The target is the addiction module antitoxin from Pseudomonadota.

Target sequence: MTRVSKEFIHEGRYCAEVQVELIEDDTAWSPYLSPAEVRKLECAREALRRGDLTEAAKYGRVFELMPVAAE

Starting antibody Fv, with heavy and light chains each numbered sequentially: VH: QVQLVQSGAEVKKPGSSVKVSCKASGYIFVASSTSWVRQAPGQGLEYLGIIALLEDKTNYNEKFKGRVTITADKSTSTAYMELSSLRSEDTAVYYCAREDLTYYPSYGWFDVWGQGTMVTVSS VL: DVVMTQSPLSLPVTLGQPASISCRSSQSLVDSKGNTYLYWFQQRPGQSPRRLIYEASNRASGVPDRFSGSGSGTDFTLKISRVEAEDVGVYYCMQGYQIPPTFGQGTKLEIK

In silico complex, binder last:
Amino acid sequence: MTRVSKEFIHEGRYCAEVQVELIEDDTAWSPYLSPAEVRKLECAREALRRGDLTEAAKYGRVFELMPVAAE
Amino acid sequence: QVQLVQSGAEVKKPGSSVKVSCKASGYIFVASSTSWVRQAPGQGLEYLGIIALLEDKTNYNEKFKGRVTITADKSTSTAYMELSSLRSEDTAVYYCAREDLTYYPSYGWFDVWGQGTMVTVSS
Amino acid sequence: DVVMTQSPLSLPVTLGQPASISCRSSQSLVDSKGNTYLYWFQQRPGQSPRRLIYEASNRASGVPDRFSGSGSGTDFTLKISRVEAEDVGVYYCMQGYQIPPTFGQGTKLEIK
């Protein structure tokens, strides 16, 4: 059985919201990922590490994390 | 390189709390679980609890009911274990270890361990 | 909880000789797909545990081939074909089939 989830990948000041399919079955106490979904997350992560936001955006919405005003 | 790096040793008084950190690097943190295991001097390994990050699911050893809290900060790839109401028998080395969720489930259990954090509880 | 029972708990061995450690679980560790959730860990003096064997019989990366695991269902064995000085430490079996994961009591391997 699979279920769609959105997972957030954080690298430095960037974050990507990546949609993945979670596998839920009797072989594990928690959900896990297929190799294809793992590659999707890894590709997004590597694009963010390089600052290649155009490539990262192919995997989902990309956010730049900015500090809220200092107090 | 995959590694788990834990915060430094702590000396605590009975009745206080301790919070140990476990910083992950070299892998996709959200595609994993982080467990906490302790070892009292001269004793075996004792499971405290786990957090699975794909849905923030936790499980705790019933022996510690309500004294253990396990959390994670996905933005810093850091897991935390807090043990409250400390007693002298809580003196132990506390380890974090991961379950890798990027392969089939029987592969990934405790394939990487942190270096351990000594927590000493004394009057 | 699944109870893991190791024997022996103390194992003095002569250098160069084989060693064998048994582990028994209180219930089967095999899932519906045939995967076995039995693991062996080594803890050298003063160090963190290190995974030696996963799925009962597969050596983890970097583990010398003198280590081997075998067994099925509820009865498992770790063997060291030729004990070396660096093998001194405590060996734990563990199950990861049911939450919570549980460990055996440990087997202390010493050179006599």

Nothing here was measured experimentally; both the structures and the effects on binding are computational predictions.

## Mutant 1: heavy 53, 103, 107 and light 101

The first mutant put methionine in place of heavy Leu53, aspartate in place of heavy Tyr103, leucine in place of heavy Tyr107 and alanine in place of light Pro101. Leu53 had grazed target Glu7 and Tyr103 target Tyr32; the others had no lasting contacts.

Predicted binding was about the same, so the starting design remained the running best. Asp103 formed a backbone hydrogen bond with target Leu33 and met Pro35, while Leu107 reached target Trp29. Lost contacts with target Pro31 and Tyr32 may have offset these gains.

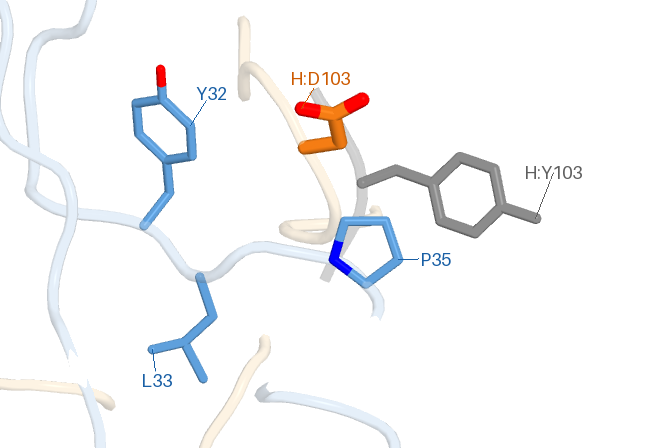
Aspartate (orange) in place of heavy Tyr103 (gray), with target Tyr32, Leu33 and Pro35 (blue). Each close-up shows one of several predicted models, with close polar atoms joined by dashes; the text counts only contacts that most of the models share.

## Mutant 2: heavy 99

Alanine went in place of heavy Glu99, which had hydrogen-bonded to target Trp29.

The modelled interaction got weaker, and glutamate stayed. Alanine made no stable contact, and the backbone bond between heavy Leu101 and target Leu33 also disappeared. Glutamate probably helps position the heavy CDR3 loop as well as engaging the tryptophan.

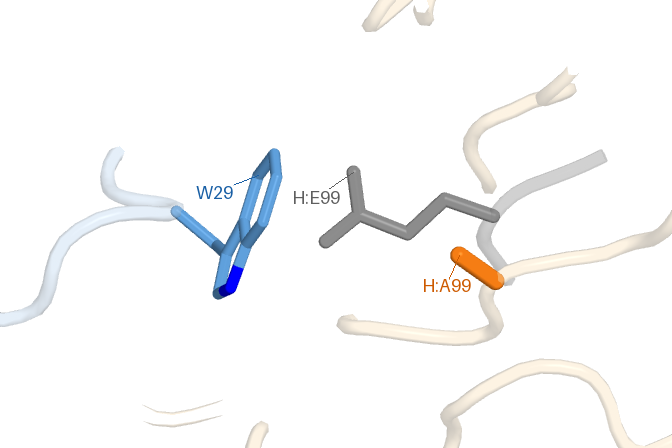
Alanine in place of heavy Glu99, with target Trp29.

## Mutant 3: heavy 27, 28, 55 and 105

The heavy chain received serine in place of Tyr27, valine in place of Ile28, arginine in place of Glu55 and leucine in place of Pro105. On the target, Tyr27 had brushed Arg45, and Ile28 had rested against Leu41, Glu42 and Arg45. Glu55 had salt-bridged target Arg3 and touched Pro31 near Glu24, while Pro105 had covered target Thr27, Ala28 and Tyr32.

This mutant badly underperformed in silico and was dropped. It could not be placed reliably on the target, so contacts cannot identify the cause.

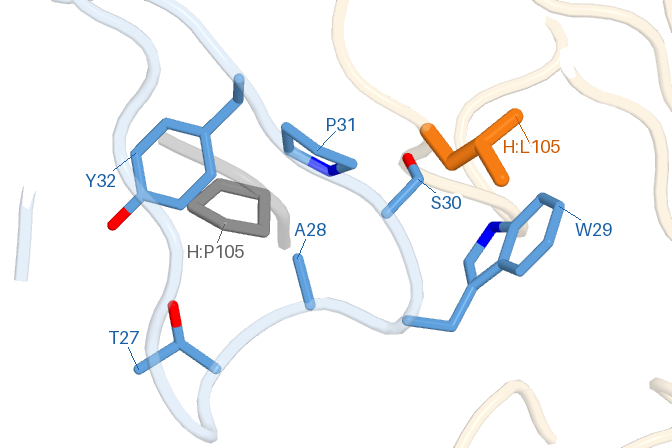
Leucine in place of heavy Pro105, overlaid on the earlier design's pose, with target Thr27 through Tyr32.

## Mutant 4: heavy 28, 52, 102 and 103

Here the heavy chain had valine in place of Ile28, serine in place of Ala52, valine in place of Thr102 and aspartate in place of Tyr103. The old residues had touched, respectively, the target's helix around Glu42, its Trp29, its Val38 and, faintly, its Tyr32.

The combination was predicted to boost binding and became the running best. Val28 kept the helix contacts and added a backbone hydrogen bond to target Glu42, while Ser52 stayed against Trp29. Val102 spanned target Pro35 and Val38, and Asp103 again engaged Leu33 and Pro35. Valine plausibly suits that nonpolar patch better than threonine, but no substitution can be credited alone.

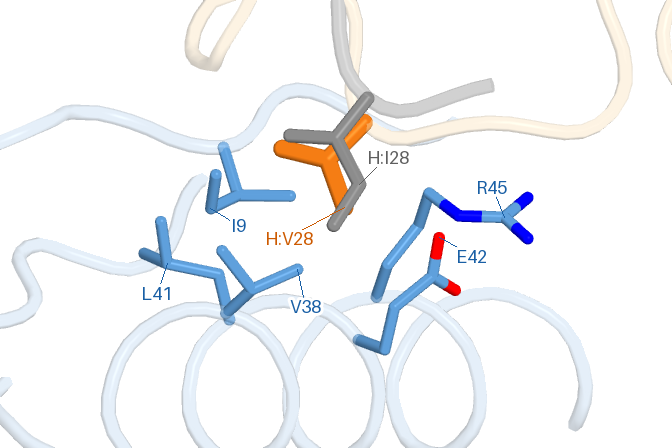
Valine in place of heavy Ile28, with target Leu41, Glu42 and Arg45.

## Mutant 5: heavy 52 and light 97

Alanine returned in place of heavy Ser52, a neighbour of target Trp29, alongside arginine in place of light Tyr97, which had no regular target partner.

The modelled interaction held level, and neither substitution was kept. Ala52 still touched Trp29 and Arg97 found no partner, suggesting that the serine hydroxyl mattered little at this stage.

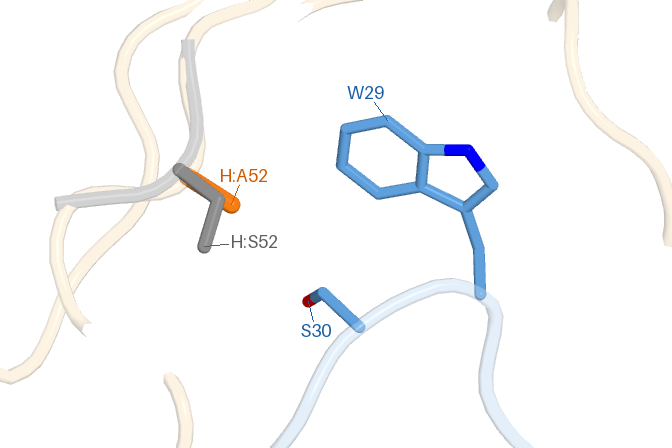
Alanine in place of heavy Ser52, with target Trp29 and Ser30.

## Mutant 6: heavy 33 and 55

This mutant put alanine in place of heavy Ser33 and aspartate in place of heavy Glu55. Ser33 had skimmed target Trp29 and Ser30. Glu55 had paired with target Arg3 and touched Pro31, close to the like-charged Glu24.

Together they were expected to help, and both joined the running best. Ala33 settled against Trp29, Asp55 kept Pro31, and heavy Ser52 gained a hydrogen bond to target Ser30. A snugger fit around the tryptophan, less repulsion from Glu24, or both may have outweighed the lost salt bridge.

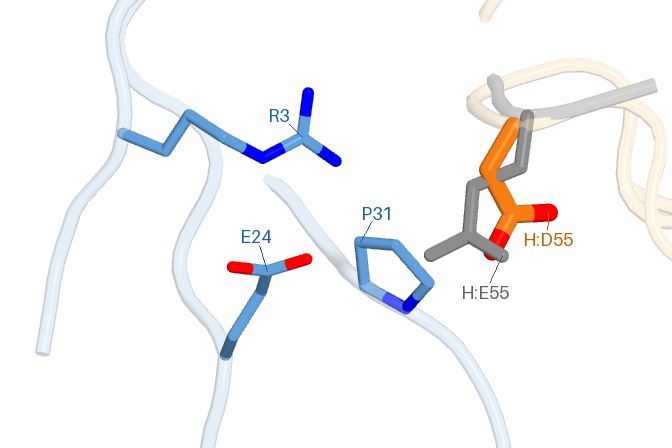
Aspartate in place of heavy Glu55, with target Arg3, Glu24 and Pro31.

## Mutant 7: heavy 100

Tyrosine went in place of heavy Asp100, which had made no consistent target contact.

The modelled interaction got stronger, giving a new running best. Tyr100 leaned on target Val38 and hydrogen-bonded to Glu42. Its ring and hydroxyl probably suited this partly greasy, partly acidic helix better than a short, negative side chain.

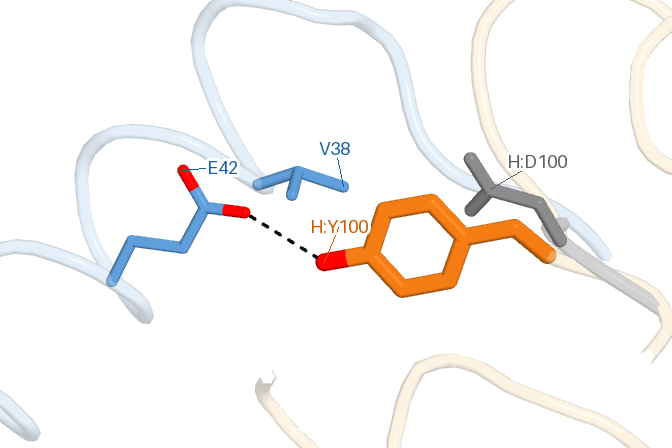
Tyrosine in place of heavy Asp100, with target Val38 and Glu42.

## Mutant 8: heavy 52 and 101

Next came valine in place of heavy Ser52 and lysine in place of heavy Leu101. Ser52 had touched target Trp29 and bonded to Ser30; Leu101 had lain against target Tyr32 and paired backbones with Leu33.

Predicted binding diminished sharply, and the pair was discarded. Both new residues touched Trp29, but the two hydrogen bonds vanished, as did the one from heavy Glu99. Valine lacks a hydroxyl and lysine brings charge into a nonpolar site, so either could have disturbed the fit.

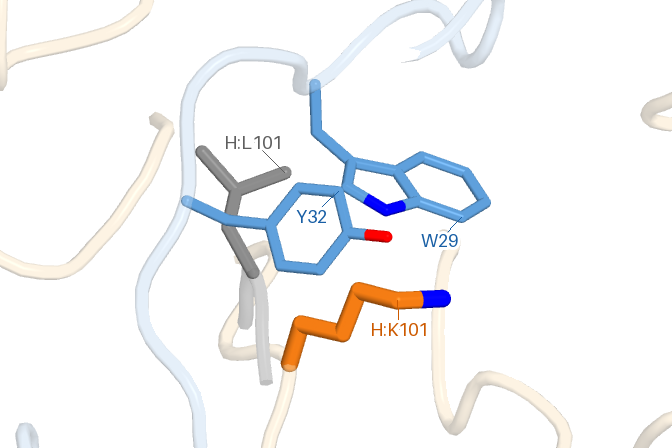
Lysine in place of heavy Leu101, with the old binder overlaid on the new pose beside target Trp29 and Tyr32.

## Mutant 9: heavy 51 and 103

Threonine went in place of heavy Ile51, which had grazed target Trp29, and glutamate in place of heavy Asp103, which had engaged target Leu33 and Pro35.

The result was a tie in silico, leaving the running best unchanged. Both positions kept their contacts. The bond to Leu33 uses the backbone, which may explain why side-chain length made little difference.

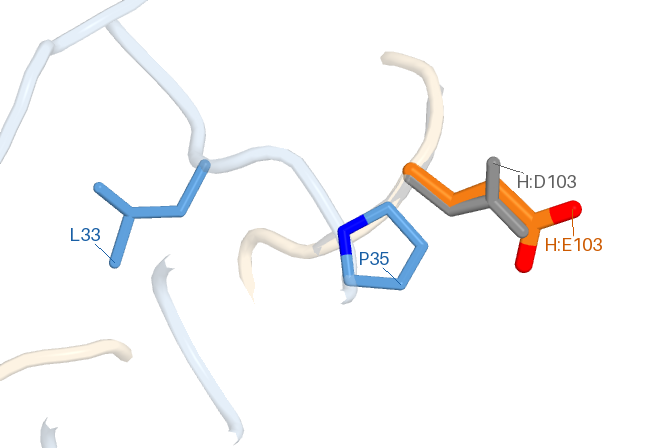
Glutamate in place of heavy Asp103, with target Leu33 and Pro35.

## Mutant 10: heavy 27 and 102

This mutant had asparagine in place of heavy Tyr27, at the edge of target Arg45, and tyrosine in place of heavy Val102, which had covered target Pro35 and Val38.

The pair was expected to hurt considerably and was not kept. Tyr102 touched target Leu33 and Val38, Asn27 made only glancing contacts, and heavy Val28 lost target Leu41, Glu42 and Arg45. The bulky ring may have displaced the helix, or removing Tyr27 may have reshaped heavy CDR1.

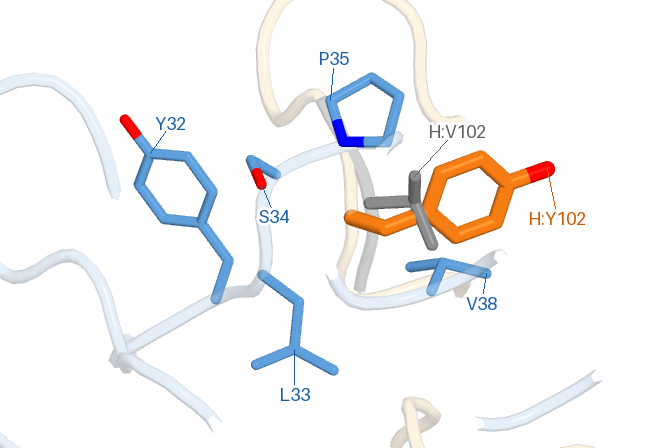
Tyrosine in place of heavy Val102, with target Leu33, Pro35 and Val38.

## Mutant 11: heavy 109

Isoleucine went in place of heavy Trp109, which had sat against target Trp29.

Predicted binding hardly moved, and tryptophan was retained. Ile109 had no stable contact, and Trp29 also lost heavy Glu99's hydrogen bond and its contact with light Ile99. Heavy Tyr104 may have compensated by meeting target Asp25 and hydrogen-bonding to Thr27.

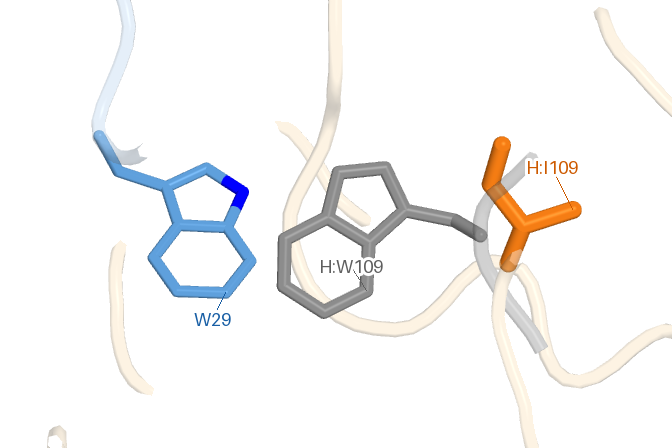
Isoleucine in place of heavy Trp109, with target Trp29.

## Mutant 12: light 32

Asparagine was tried in place of light Ser32, which had only brushed target Thr27.

The modelled interaction was essentially unchanged, so serine stayed. Asparagine made the same faint contact, as might be expected for a polar swap at the rim.

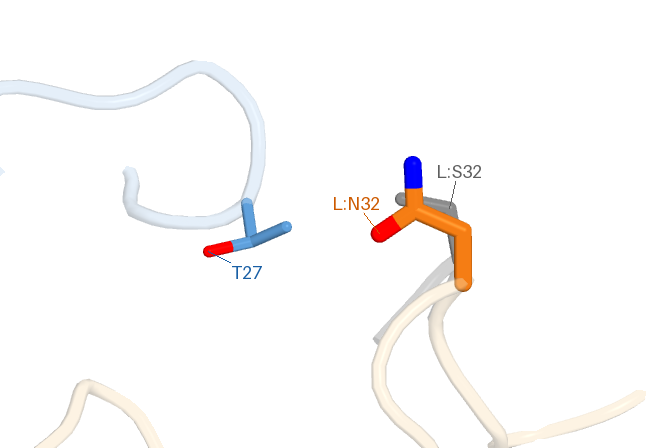
Asparagine in place of light Ser32, with target Thr27.

## Mutant 13: heavy 102 and 105

Proline went in place of heavy Val102 and serine in place of heavy Pro105. The valine had contacted target Pro35 and Val38, the old proline target Ala28 and Tyr32.

The modelled interaction got much weaker, and both were rejected. Pro102 scarcely reached its partners, Ser105 had none, and target Trp29 lost heavy Ala33 and the bond from heavy Glu99. Proline restricts the backbone, so adding one and removing another probably changed the loop's shape.

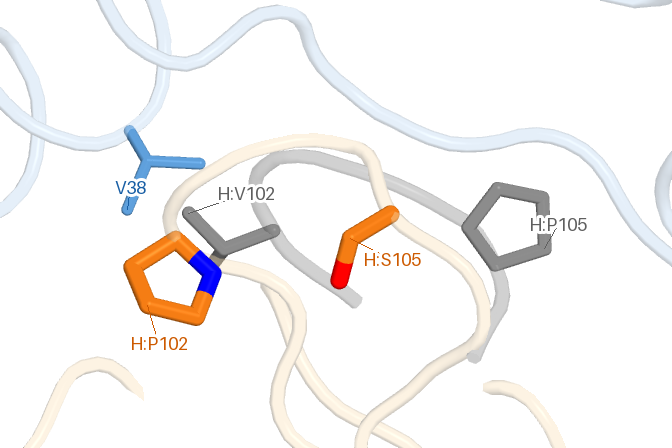
Proline in place of heavy Val102 and serine in place of heavy Pro105, with the old binder overlaid on the new pose beside target Val38.

## Mutant 14: heavy 34 and 104

The heavy chain took isoleucine in place of Thr34, which had no persistent target contact, and arginine in place of Tyr104, which had skimmed target Tyr32.

This mutant outperformed the running best in silico and replaced it. Neither new residue added a contact. Heavy Val28 regained its backbone bond to target Glu42, while heavy Tyr100 loosened from target Val38 and Glu42. The contacts do not readily explain the gain.

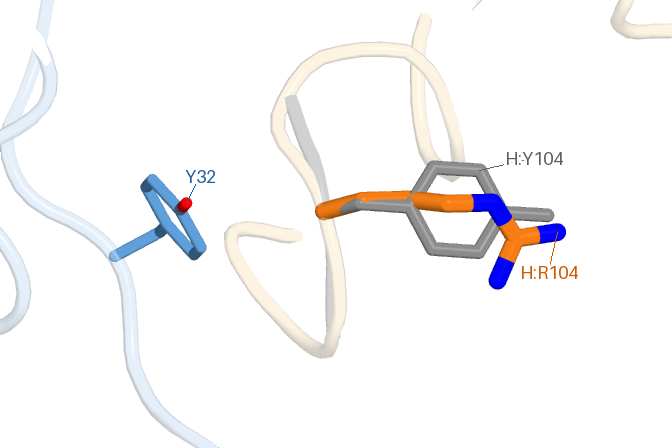
Arginine in place of heavy Tyr104, with target Tyr32.

## Mutant 15: heavy 101

Isoleucine went in place of heavy Leu101, the partner of target Tyr32 and the Leu33 backbone.

The swap was predicted to diminish binding, and leucine stayed. Ile101 kept both interactions and some others appeared elsewhere, but heavy Ala33 lost target Trp29 and heavy Ser52 its bond to target Ser30. Branching nearer the backbone may have nudged that target loop aside.

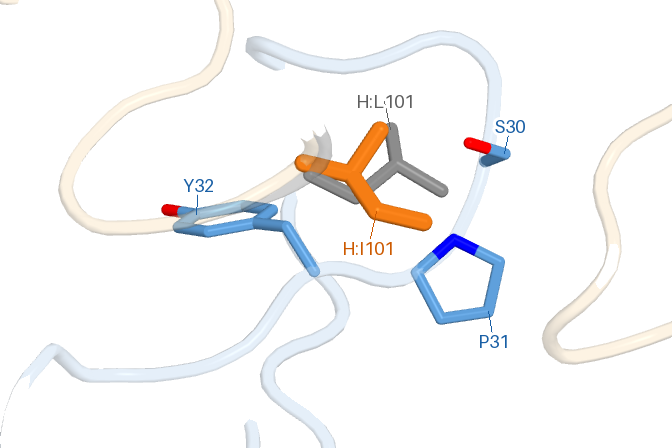
Isoleucine in place of heavy Leu101, with target Ser30, Pro31 and Tyr32.

## Mutant 16: heavy 27, 99, 100 and light 99

This mutant put methionine in place of both heavy Tyr27 and heavy Glu99, valine in place of heavy Tyr100 and glutamine in place of light Ile99. The tyrosines had lightly touched the target helix, while Glu99 had bonded to target Trp29 and Ile99 had rested against it.

It underperformed in silico and was set aside. Met99 and Gln99 both touched Trp29, Met27 grazed target Arg45 and Val100 had no partner. Losing glutamate's hydrogen bond may have contributed, but backbone bonds from heavy Gly26 and Val28 to the helix also went.

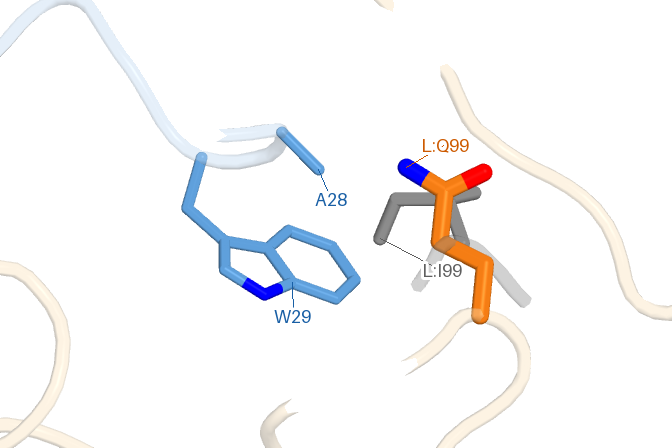
Glutamine in place of light Ile99, with target Ala28 and Trp29.

## Mutant 17: heavy 55 and light 99

Glutamine went in place of heavy Asp55, which had touched target Pro31, and methionine in place of light Ile99, which had flanked target Trp29.

These substitutions were expected to hurt, and neither was carried forward. Gln55 kept Pro31, but Met99 only grazed Trp29, and heavy Gly26 lost its bond to target Arg45. A looser fit around the tryptophan is one plausible cause.

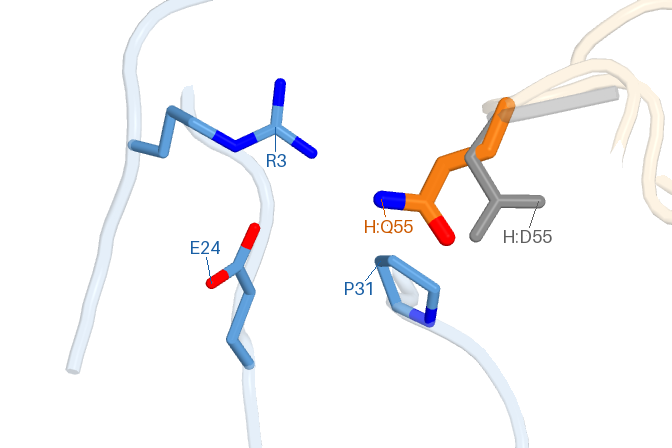
Glutamine in place of heavy Asp55, with target Arg3, Glu24 and Pro31.

## What the predictions favor

The overall best was mutant 14, which far outperformed the start in silico and had a confidently modelled interface. Its substitutions were all in the heavy chain: Val28, Ala33, Ile34, Ser52, Asp55, Tyr100, Val102, Asp103 and Arg104.

Final sequence: VH: QVQLVQSGAEVKKPGSSVKVSCKASGYVFVASAISWVRQAPGQGLEYLGIISLLDDKTNYNEKFKGRVTITADKSTSTAYMELSSLRSEDTAVYYCAREYLVDRPSYGWFDVWGQGTMVTVSS VL: DVVMTQSPLSLPVTLGQPASISCRSSQSLVDSKGNTYLYWFQQRPGQSPRRLIYEASNRASGVPDRFSGSGSGTDFTLKISRVEAEDVGVYYCMQGYQIPPTFGQGTKLEIK

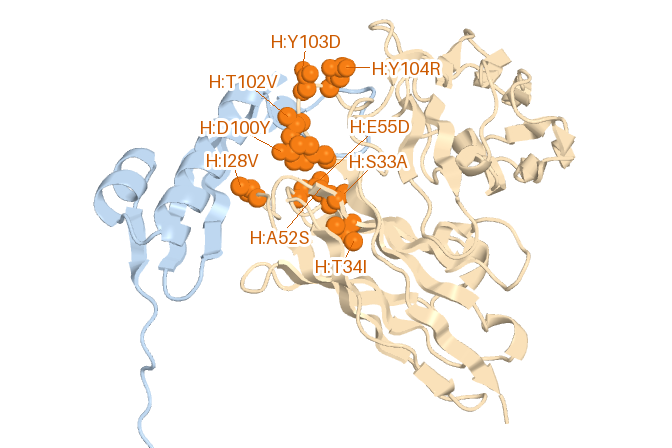
The final complex, with the target pale blue, the binder pale orange and side chains that differ from the start as orange spheres.

The predictions favor a close-fitting pocket for target Trp29: small residues at heavy 33 and 52, glutamate at heavy 99, and nonpolar walls from heavy Ile50 and light Ile99. Heavy Trp109 also lined it but tolerated replacement by isoleucine.

Along target Tyr32 to Val38, they favor leucine at heavy 101, compact valine at 102 and proline at 105, with the backbones of heavy 101 and 103 bonding to target Leu33. Either acidic residue served at 103. Heavy Val28 covered the target helix, nonpolar heavy Leu54 met target Leu22, Tyr32 and Leu33, and short heavy Asp55 sat beside target Pro31. Light Lys33 supplied a positive partner for target Asp25. Tyrosine was preferred over aspartate at heavy 100, though its contacts later faded.

The clearest things to avoid are trimming heavy Glu99 to alanine and changing the branching of heavy Leu101. Combined substitutions also caution against lysine at heavy 101, tyrosine or proline at 102, and replacing heavy Tyr27, heavy Pro105 or light Ile99.